The target is SRPBCC domain-containing protein, from Gammaproteobacteria.

Target sequence: MTNTEGLRDKLVLKRVFNAPVERVFDAWTKPEVLANWFGPQGFTVKRSELQLYVGGSYEIEICSPDGIHIRHFGNYLEISKPHKLAFTWMLVDQSCKGSEGLVAQTVVSIGFKPIKQTTELTLTHEQLPSKESLDGHKFGWSSSLDSLTHFLQ

Starting binder, 89 residues: GLSPEEAEEAYNEFADKFDELRERAENGADPEEIQREALRLLRLAFKRLGAEFFKKYEEKIKEKLRKILDEEEFDKVVGRLRYMASSHQ

Modelled complex:
């Protein structure tokens, strides 16, 4: 069964961080900062490389508690510092070598809205290929954003 | 893919492995090791069964996990599987 429209539903997450907007934006766009918080709790960032310009590529490799490496990669679609970041998003389990050419391309958009001394972050994730992918990403992003909250305090 | 009979046999093999893990947990094994092994068994079961058969057996698998893990540990392990499963093709 193919669903060429992808999901009509999109994943939307909102969080308020106790940090100025530039600091929250930097946490997404500086590899050394991103490495401190990215990924579900219990995962370890092994490599983060970001070519921070429209069309530039990024790659973030993380390792699960049981030793499985997952690469996240894509290209930047929009960079409007410090308010907007958008990029394509693909991921592949490194243990499944030989089949990585068919990964679904999805789109993540992040808005950063300053509210006095805090930042309201809105993450929208579109073109997810199934409900299962949406649920998995909801967990992953929720866990990652919790880590970002702790990191920024 | 698997036949229904092959899927049931695979489930039974993993069910035995979950029972063995429960015994290790009851005998005082490190809780962090138990959680890591529970995630590993879940991931292998998901890979072996595929998404549709895993869904068929999911409730039984979760019942076994609840005998091994407390509620917070269970939620984290299942959530990690869901995230990792979103990366398969």
């Amino acid at each position: 069964m193919t669903n060429t429209e992808g999901l009509r539903d999109k994943l939307v997450l909102k969080r308020v961080f106790n940090a100025p907007v530039e600091r929250v934006f930097d946490a997404w766009t500086k590899p050394e900062v991103l490495a401190n918080w990215f990924g579900p709790q219990g995962f370890t960032v092994k490599r983060s490389e970001l070519q921070l310009y429209v069309g530039g590529s990024y790659e973030i490799e993380i390792c699960s508690p049981d030793g499985i490496h997952i690469r996240h990669f894509g290209n930047y679609l929009e960079i409007s510092k410090p308010h907007k970041l958008a990029f394509t998003w693909m991921l592949v389990d490194q243990s499944c070598k030989g089949s990585e050419g068919l990964v679904a391309q999805t789109v993540v958009s992040i808005g950063f809205k300053p509210i006095k001394q805090t930042t309201e972050l809105t993450l929208t994730h579109e073109q997810l290929p199934s409900k299962e992918s949406l649920d998995g990403h909801k967990f992953g992003w929720s866990s990652s954003l919790d880590s970002l909250t702790h990191f920024l305090q | 893919g698997l036949s229904p009979e092959e899927a049931e046999e695979a489930y039974n093999e993993f069910a035995d492995k979950f029972d063995e893990l429960r015994e290790r947990a009851e005998n005082g094994a490190d809780p962090e090791e138990i959680q890591r092994e529970a995630l590993r068994l879940l991931r292998l079961a998901f890979k072996r069964l595929g998404a549709e058969f895993f869904k068929k057996y999911e409730e039984k698998i979760k019942e076994k996990l609840r005998k091994i893990l407390d509620e917070e540990e269970f939620d984290k392990v299942v959530g990690r599987l869901r995230y990792m499963a979103s990366s398969h093709q």

Every structure and every change in binding described here was computed, with a structure prediction model judging how well each variant holds the target; nothing was measured.

The first step was H88→Y on the binder, and it was a large predicted regression from the starting design. H88 sits near the end of helix 4, the binder's last helix, and had no lasting contact with the target. With tyrosine there, the model no longer settled on a trustworthy arrangement of the two proteins, so the contacts don't explain the drop. The swap was dropped.

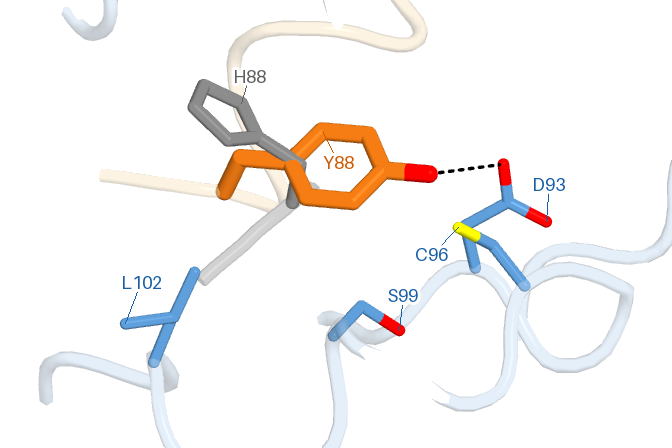
Close-up of H88→Y, with the old side chain in gray, the new one in orange and target residues D93, C96, S99 and L102 in blue. Here and below, any dashes link polar atoms that lie close in one sampled model; only those that persist from model to model count as bonds in the text.

Next came F53→H. Judged against the running best, this variant's predicted hold on the target was firmer, and it became the new running best. F53 lies in helix 3 and touched nothing on the target; H53 touched nothing either. The swap trades a greasy ring for a more polar one, but the contacts give no reason for the gain.

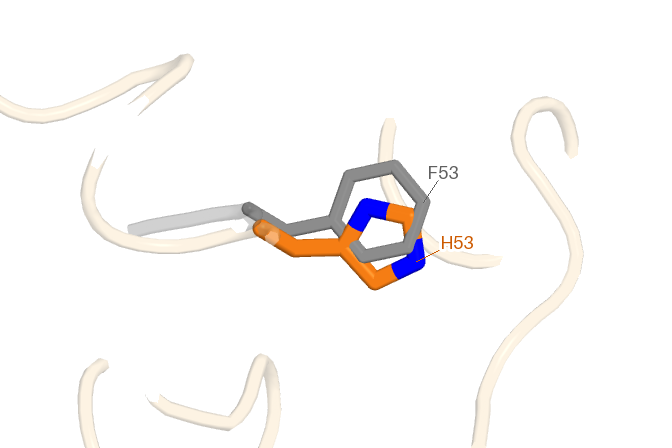
Close-up of F53→H, where no target residue is close enough to be drawn.

The third step was S87→F, in helix 4. Its expected effect on affinity was strongly detrimental, and the running best stayed as it was. S87 is a small residue that had rested against the target's L91 and V92. F87 reached more of the surface, meeting I70, L91, D93 and V103, yet other contacts went: the binder's K55 lost a salt bridge with the target's E132, and M84 came away from I70. A likely reading is that the bulky ring claimed space at its neighbors' expense.

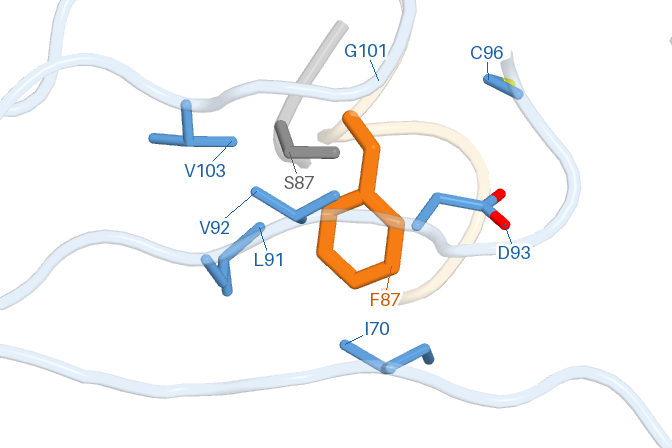
Close-up of S87→F, with target residues I70, L91, V92, D93, C96, G101 and V103.

Then R36→K, in helix 2. Adding it to the binder was predicted to make binding much weaker, so it was not kept. R36 had lain against P65, in a loop of the target. K36 has the same positive charge but made no lasting contact there, and the binder's Y83 lost its packing on the target's F43 and I62. Charge alone was apparently not enough; arginine's broader, flatter end probably covers the proline better than lysine's slim one.

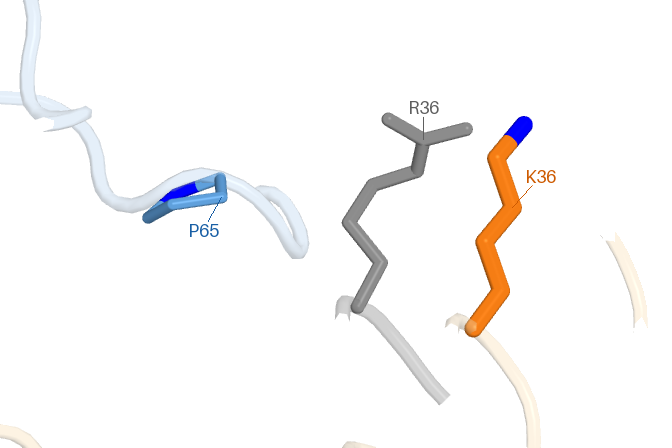
Close-up of R36→K, with target residue P65.

R36→K returned in the next step, paired with Y83→L. Entry five, binder against the target: a large predicted regression from the running best, and the pair was set aside. Y83, in helix 4, had packed on the target's P40, F43, I62, I70, H72 and G140, with a hydrogen bond to H72. Leucine is greasy but has no hydroxyl group, so it cannot replace that bond. The model gave no dependable pose for the pair, and since R36→K had already done badly alone, the share owed to Y83→L is unknown.

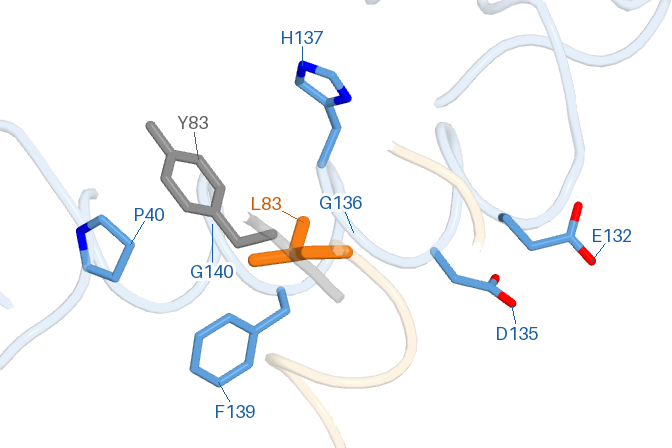
Close-up of Y83→L, laid onto the earlier design's pose, with target residues P40, E132, D135, G136, H137, F139 and G140.

Step six was L39→M, one helical turn along from R36. Judged against the running best, the variant's predicted hold was much looser, and leucine stayed. L39 had packed against the target's P65 and D66. M39 lost the proline and only grazed D66. Both side chains are greasy and similar in size, so the difference may lie in shape: leucine is branched and compact, methionine long and flexible.

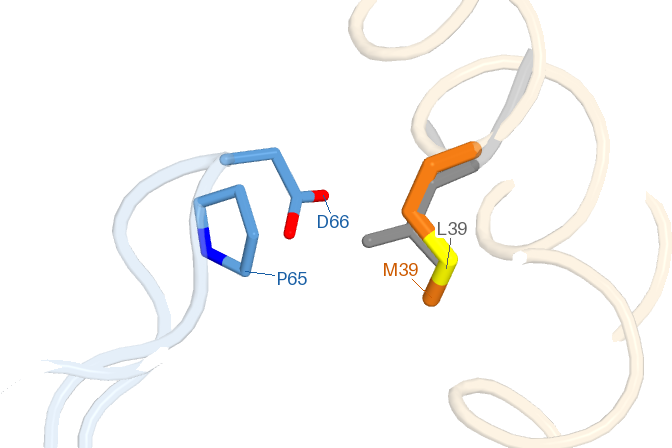
Close-up of L39→M, with target residues P65 and D66.

Next was R40→E, also in helix 2. The expected effect on affinity was strongly detrimental, and the swap was rejected. R40 had made only light contact with the target's D66. Glutamate turns a positive charge into a negative one beside that aspartate, and repulsion between the two is a plausible cause. The model could not place the variant with confidence, so its contacts can't confirm this.

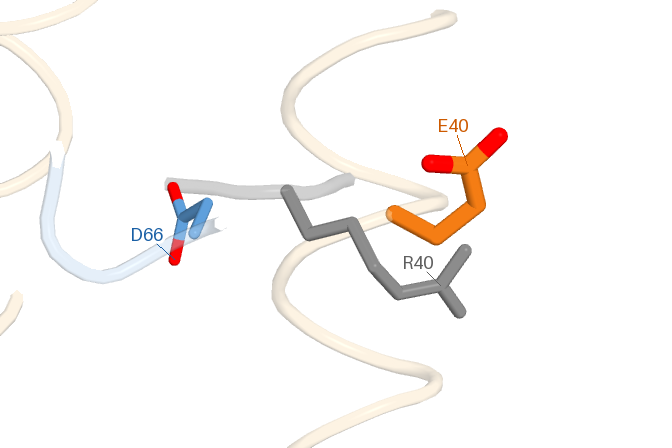
Close-up of R40→E, with target residue D66.

Two helix 4 swaps followed together, D75→W and S87→I. Adding them to the binder was predicted to make binding much weaker, and neither was kept. D75 had just brushed the target's F139, while S87 packed on L91 and V92. Both replacements are larger and greasier than what they replaced, which may have crowded the interface, but the predicted pose was too uncertain to show it. Nor can the two swaps be told apart.

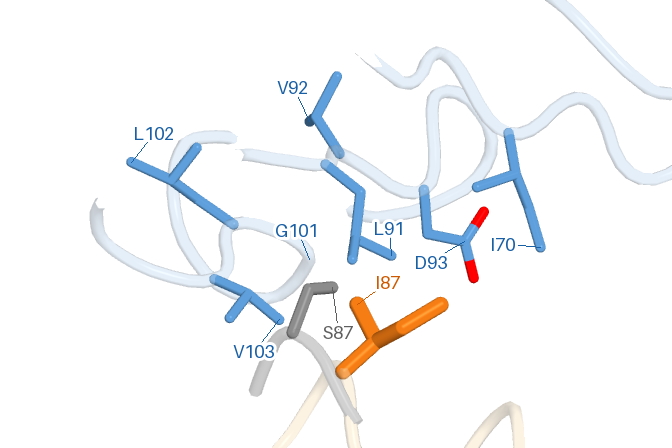
Close-up of S87→I, with target residues I70, L91, V92, D93, G101, L102 and V103.

Step nine paired K76→A with G79→A, again in helix 4. Binder against the target, this was a large predicted regression from the running best, and it went no further. K76 had lightly touched the target's Q41 and F139, and G79 had lightly touched F139. One swap removes a long charged chain; the other adds a methyl group where there was no side chain. Either could matter, but with no reliable pose the contacts don't say which.

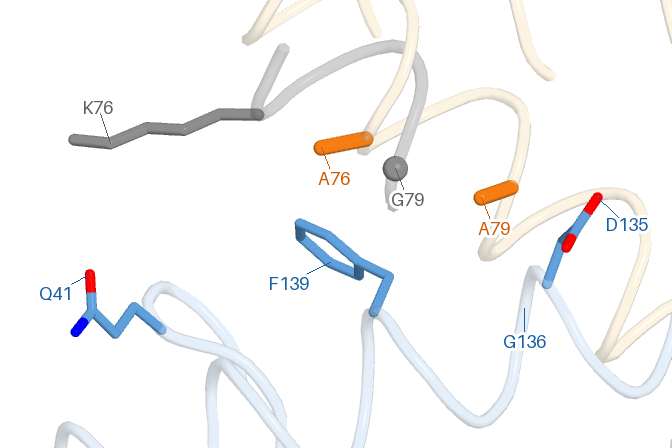
Close-up of K76→A and G79→A, laid onto the earlier design's pose, with target residues Q41, D135, G136 and F139.

Then came R80→Q, in helix 4. Judged against the running best, the variant's predicted hold was firmer, and it became the new running best, alongside F53→H. R80's side chain had made a hydrogen bond to the backbone of the target's Q41 and packed on F43, P65 and F139. Q80 kept the bond, F43 and P65, but let go of F139. Nearby, the binder's K76 gained packing on Q41 while Y83 lost I62. Glutamine seems to do the essential polar job with a shorter, uncharged side chain.

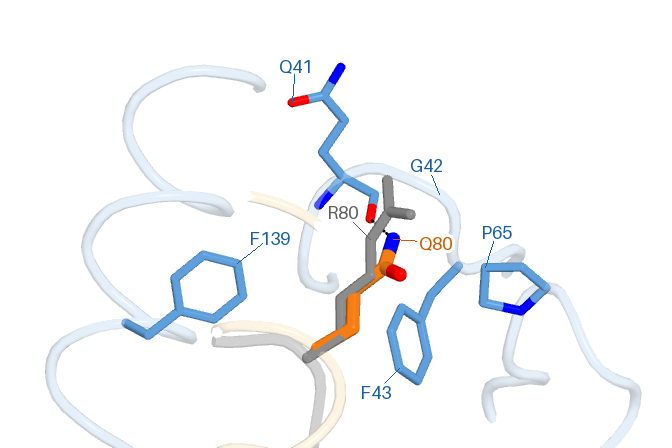
Close-up of R80→Q, with target residues Q41, G42, F43, P65 and F139.

Step eleven went back to helix 2 with R40→M. The expected effect on affinity was about nil, and the running best kept its arginine. R40 had packed on the target's D66, and M40 did the same. The positive charge therefore looks dispensable here, which suggests that the trouble with glutamate was its negative charge rather than the loss of arginine.

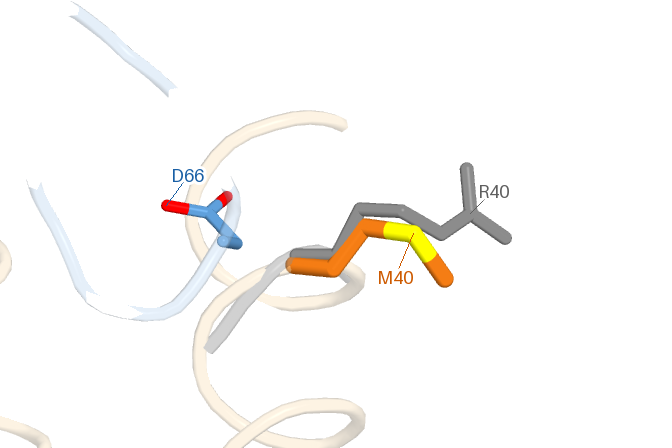
Close-up of R40→M, with target residue D66.

R40→L and H88→V were tried together next. Adding them to the binder was predicted to make binding weaker, and both were dropped. L40 only skimmed the target's D66, where R40 had packed. In the running best, H88 now had a hydrogen bond to D93 and packed on D93 and C96; V88 barely met either. The binder's S87 also lost a hydrogen bond to D93. Valine's side chain can't form hydrogen bonds, which may have contributed, but the pair leaves the blame shared.

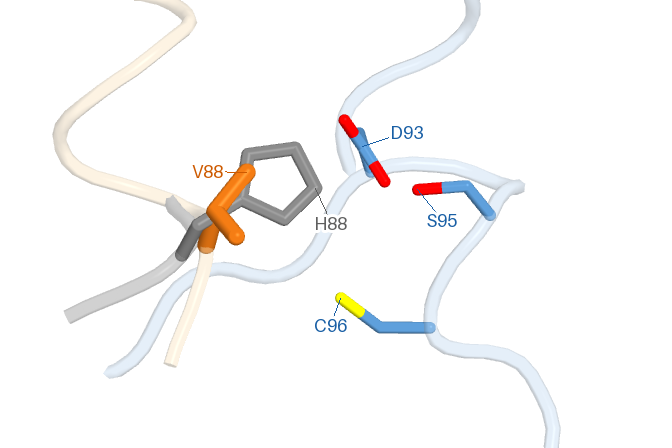
Close-up of H88→V, with target residues D93, S95 and C96.

Another helix 4 pair followed, K76→R and Q80→E. Binder against the target, it was a large predicted regression from the running best, and it was discarded. E80 lost the bond to Q41's backbone and the contact with P65, though it kept F43 and met F139. R76 gave up Q41 for a faint touch on F139. In helix 2, R43 and K47 picked up contacts, but R36 and L39 came off P65 and L39 also left D66. Glutamate's negative charge may suit this spot less than neutral glutamine, although K76→R could share the blame.

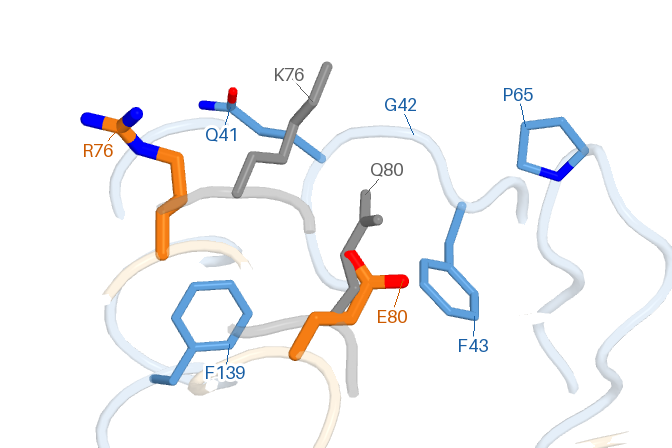
Close-up of Q80→E and K76→R, with target residues Q41, G42, F43, P65 and F139.

Step fourteen combined K76→T and S87→A. Judged against the running best, this variant's predicted hold was firmer, and both swaps were carried forward. T76 only grazed the target's Q41 and F139, where K76 had packed on Q41. A87 gave up S87's hydrogen bond to D93 but packed on I70, L91, V92 and D93, and Y83 regained I62. A small, greasy side chain plausibly suits the surface around I70, L91 and V92, though the gain belongs to the pair.

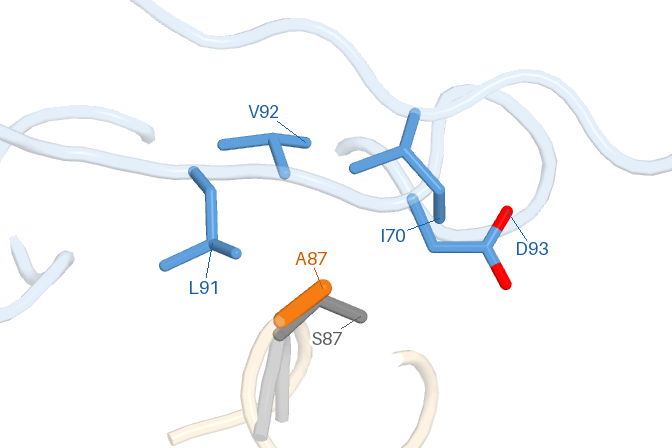
Close-up of S87→A, with target residues I70, L91, V92 and D93.

Then M84→N, in the middle of the helix 4 contact surface. The expected effect on affinity was strongly detrimental, and methionine stayed. M84 had packed on the target's F43, S64 and I68. N84 made only faint contacts there; Y83 lost I62 and S86 lost S133, while Q89 gained a hydrogen bond to S130. Asparagine is shorter and polar, a probable mismatch for a spot lined by F43 and I68.

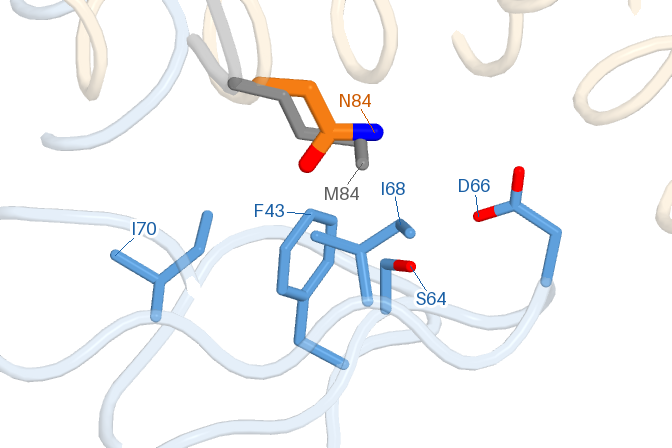
Close-up of M84→N, with target residues F43, S64, D66, I68 and I70.

H88→Y was then tried again, this time on the improved binder. Adding it was predicted to make binding no different, so histidine was retained. H88 had packed on the target's C96, and Y88 packed on D93 instead. One modest contact replaced another, which fits the flat outcome. Why the same swap fared so badly on the starting design isn't clear from the contacts.

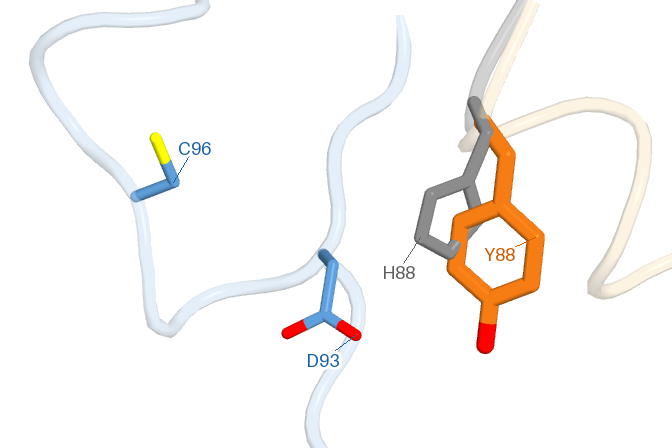
Close-up of H88→Y on the improved binder, with target residues D93 and C96.

The last step paired L39→F with R43→K, both in helix 2. Binder against the target, it was a large predicted regression from the running best. F39 still packed on P65 and D66, and K43 kept the salt bridge with D66 but lost R43's packing on I68. Elsewhere, R36 left P65 and S86 left S133, while T76 gained Q41. Perhaps the larger ring disturbed its surroundings, but the two swaps can't be separated.

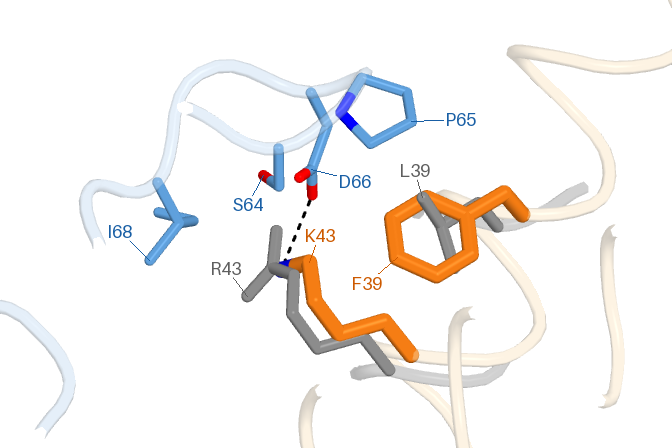
Close-up of L39→F and R43→K, with target residues S64, P65, D66 and I68.

The best design overall is therefore the one from step fourteen, carrying F53→H, R80→Q, K76→T and S87→A. It is predicted to bind far better than the start.

Final binder sequence: GLSPEEAEEAYNEFADKFDELRERAENGADPEEIQREALRLLRLAFKRLGAEHFKKYEEKIKEKLRKILDEEEFDTVVGQLRYMASAHQ

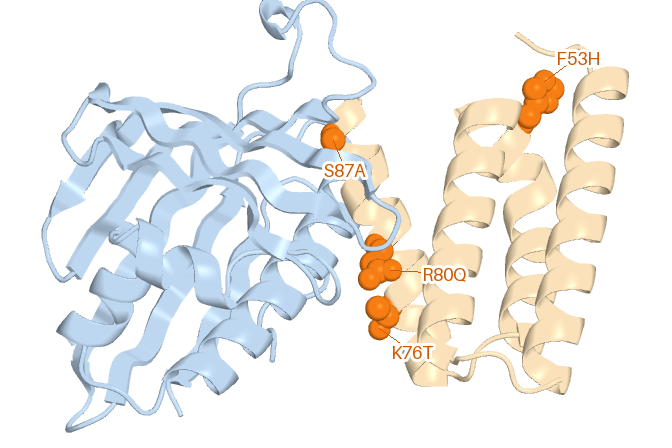
The whole final complex, with the target in pale blue, the binder in pale orange and the side chains that differ from the start as orange spheres.

What does this target want from a binder? The predictions favor two helices working side by side. On helix 2, keep arginine at 36 and leucine at 39 to cover P65: lysine and methionine each did much worse alone. R43 pairs with D66 and packs on I68; lysine there was tested only alongside another swap, so its cost is uncertain. Position 40 is more forgiving, taking arginine or methionine, but a negative charge facing D66 is best avoided.

On helix 4, position 84 wants a long, greasy side chain against F43 and I68, not a short polar one. Y83 has the widest reach, combining ring contacts with a hydrogen bond to H72, and is worth keeping, though its only replacement was tested in a pair. Position 80 favors a neutral, polar glutamine that can bond to Q41's backbone; glutamate looked poor, again in a pair. Position 87 should stay small: phenylalanine was costly alone, and alanine was part of a winning pair. Position 88 makes modest contacts, and its results depended on the rest of the design. Finally, F53→H helped without touching the target, a reminder that contacts don't account for every predicted gain.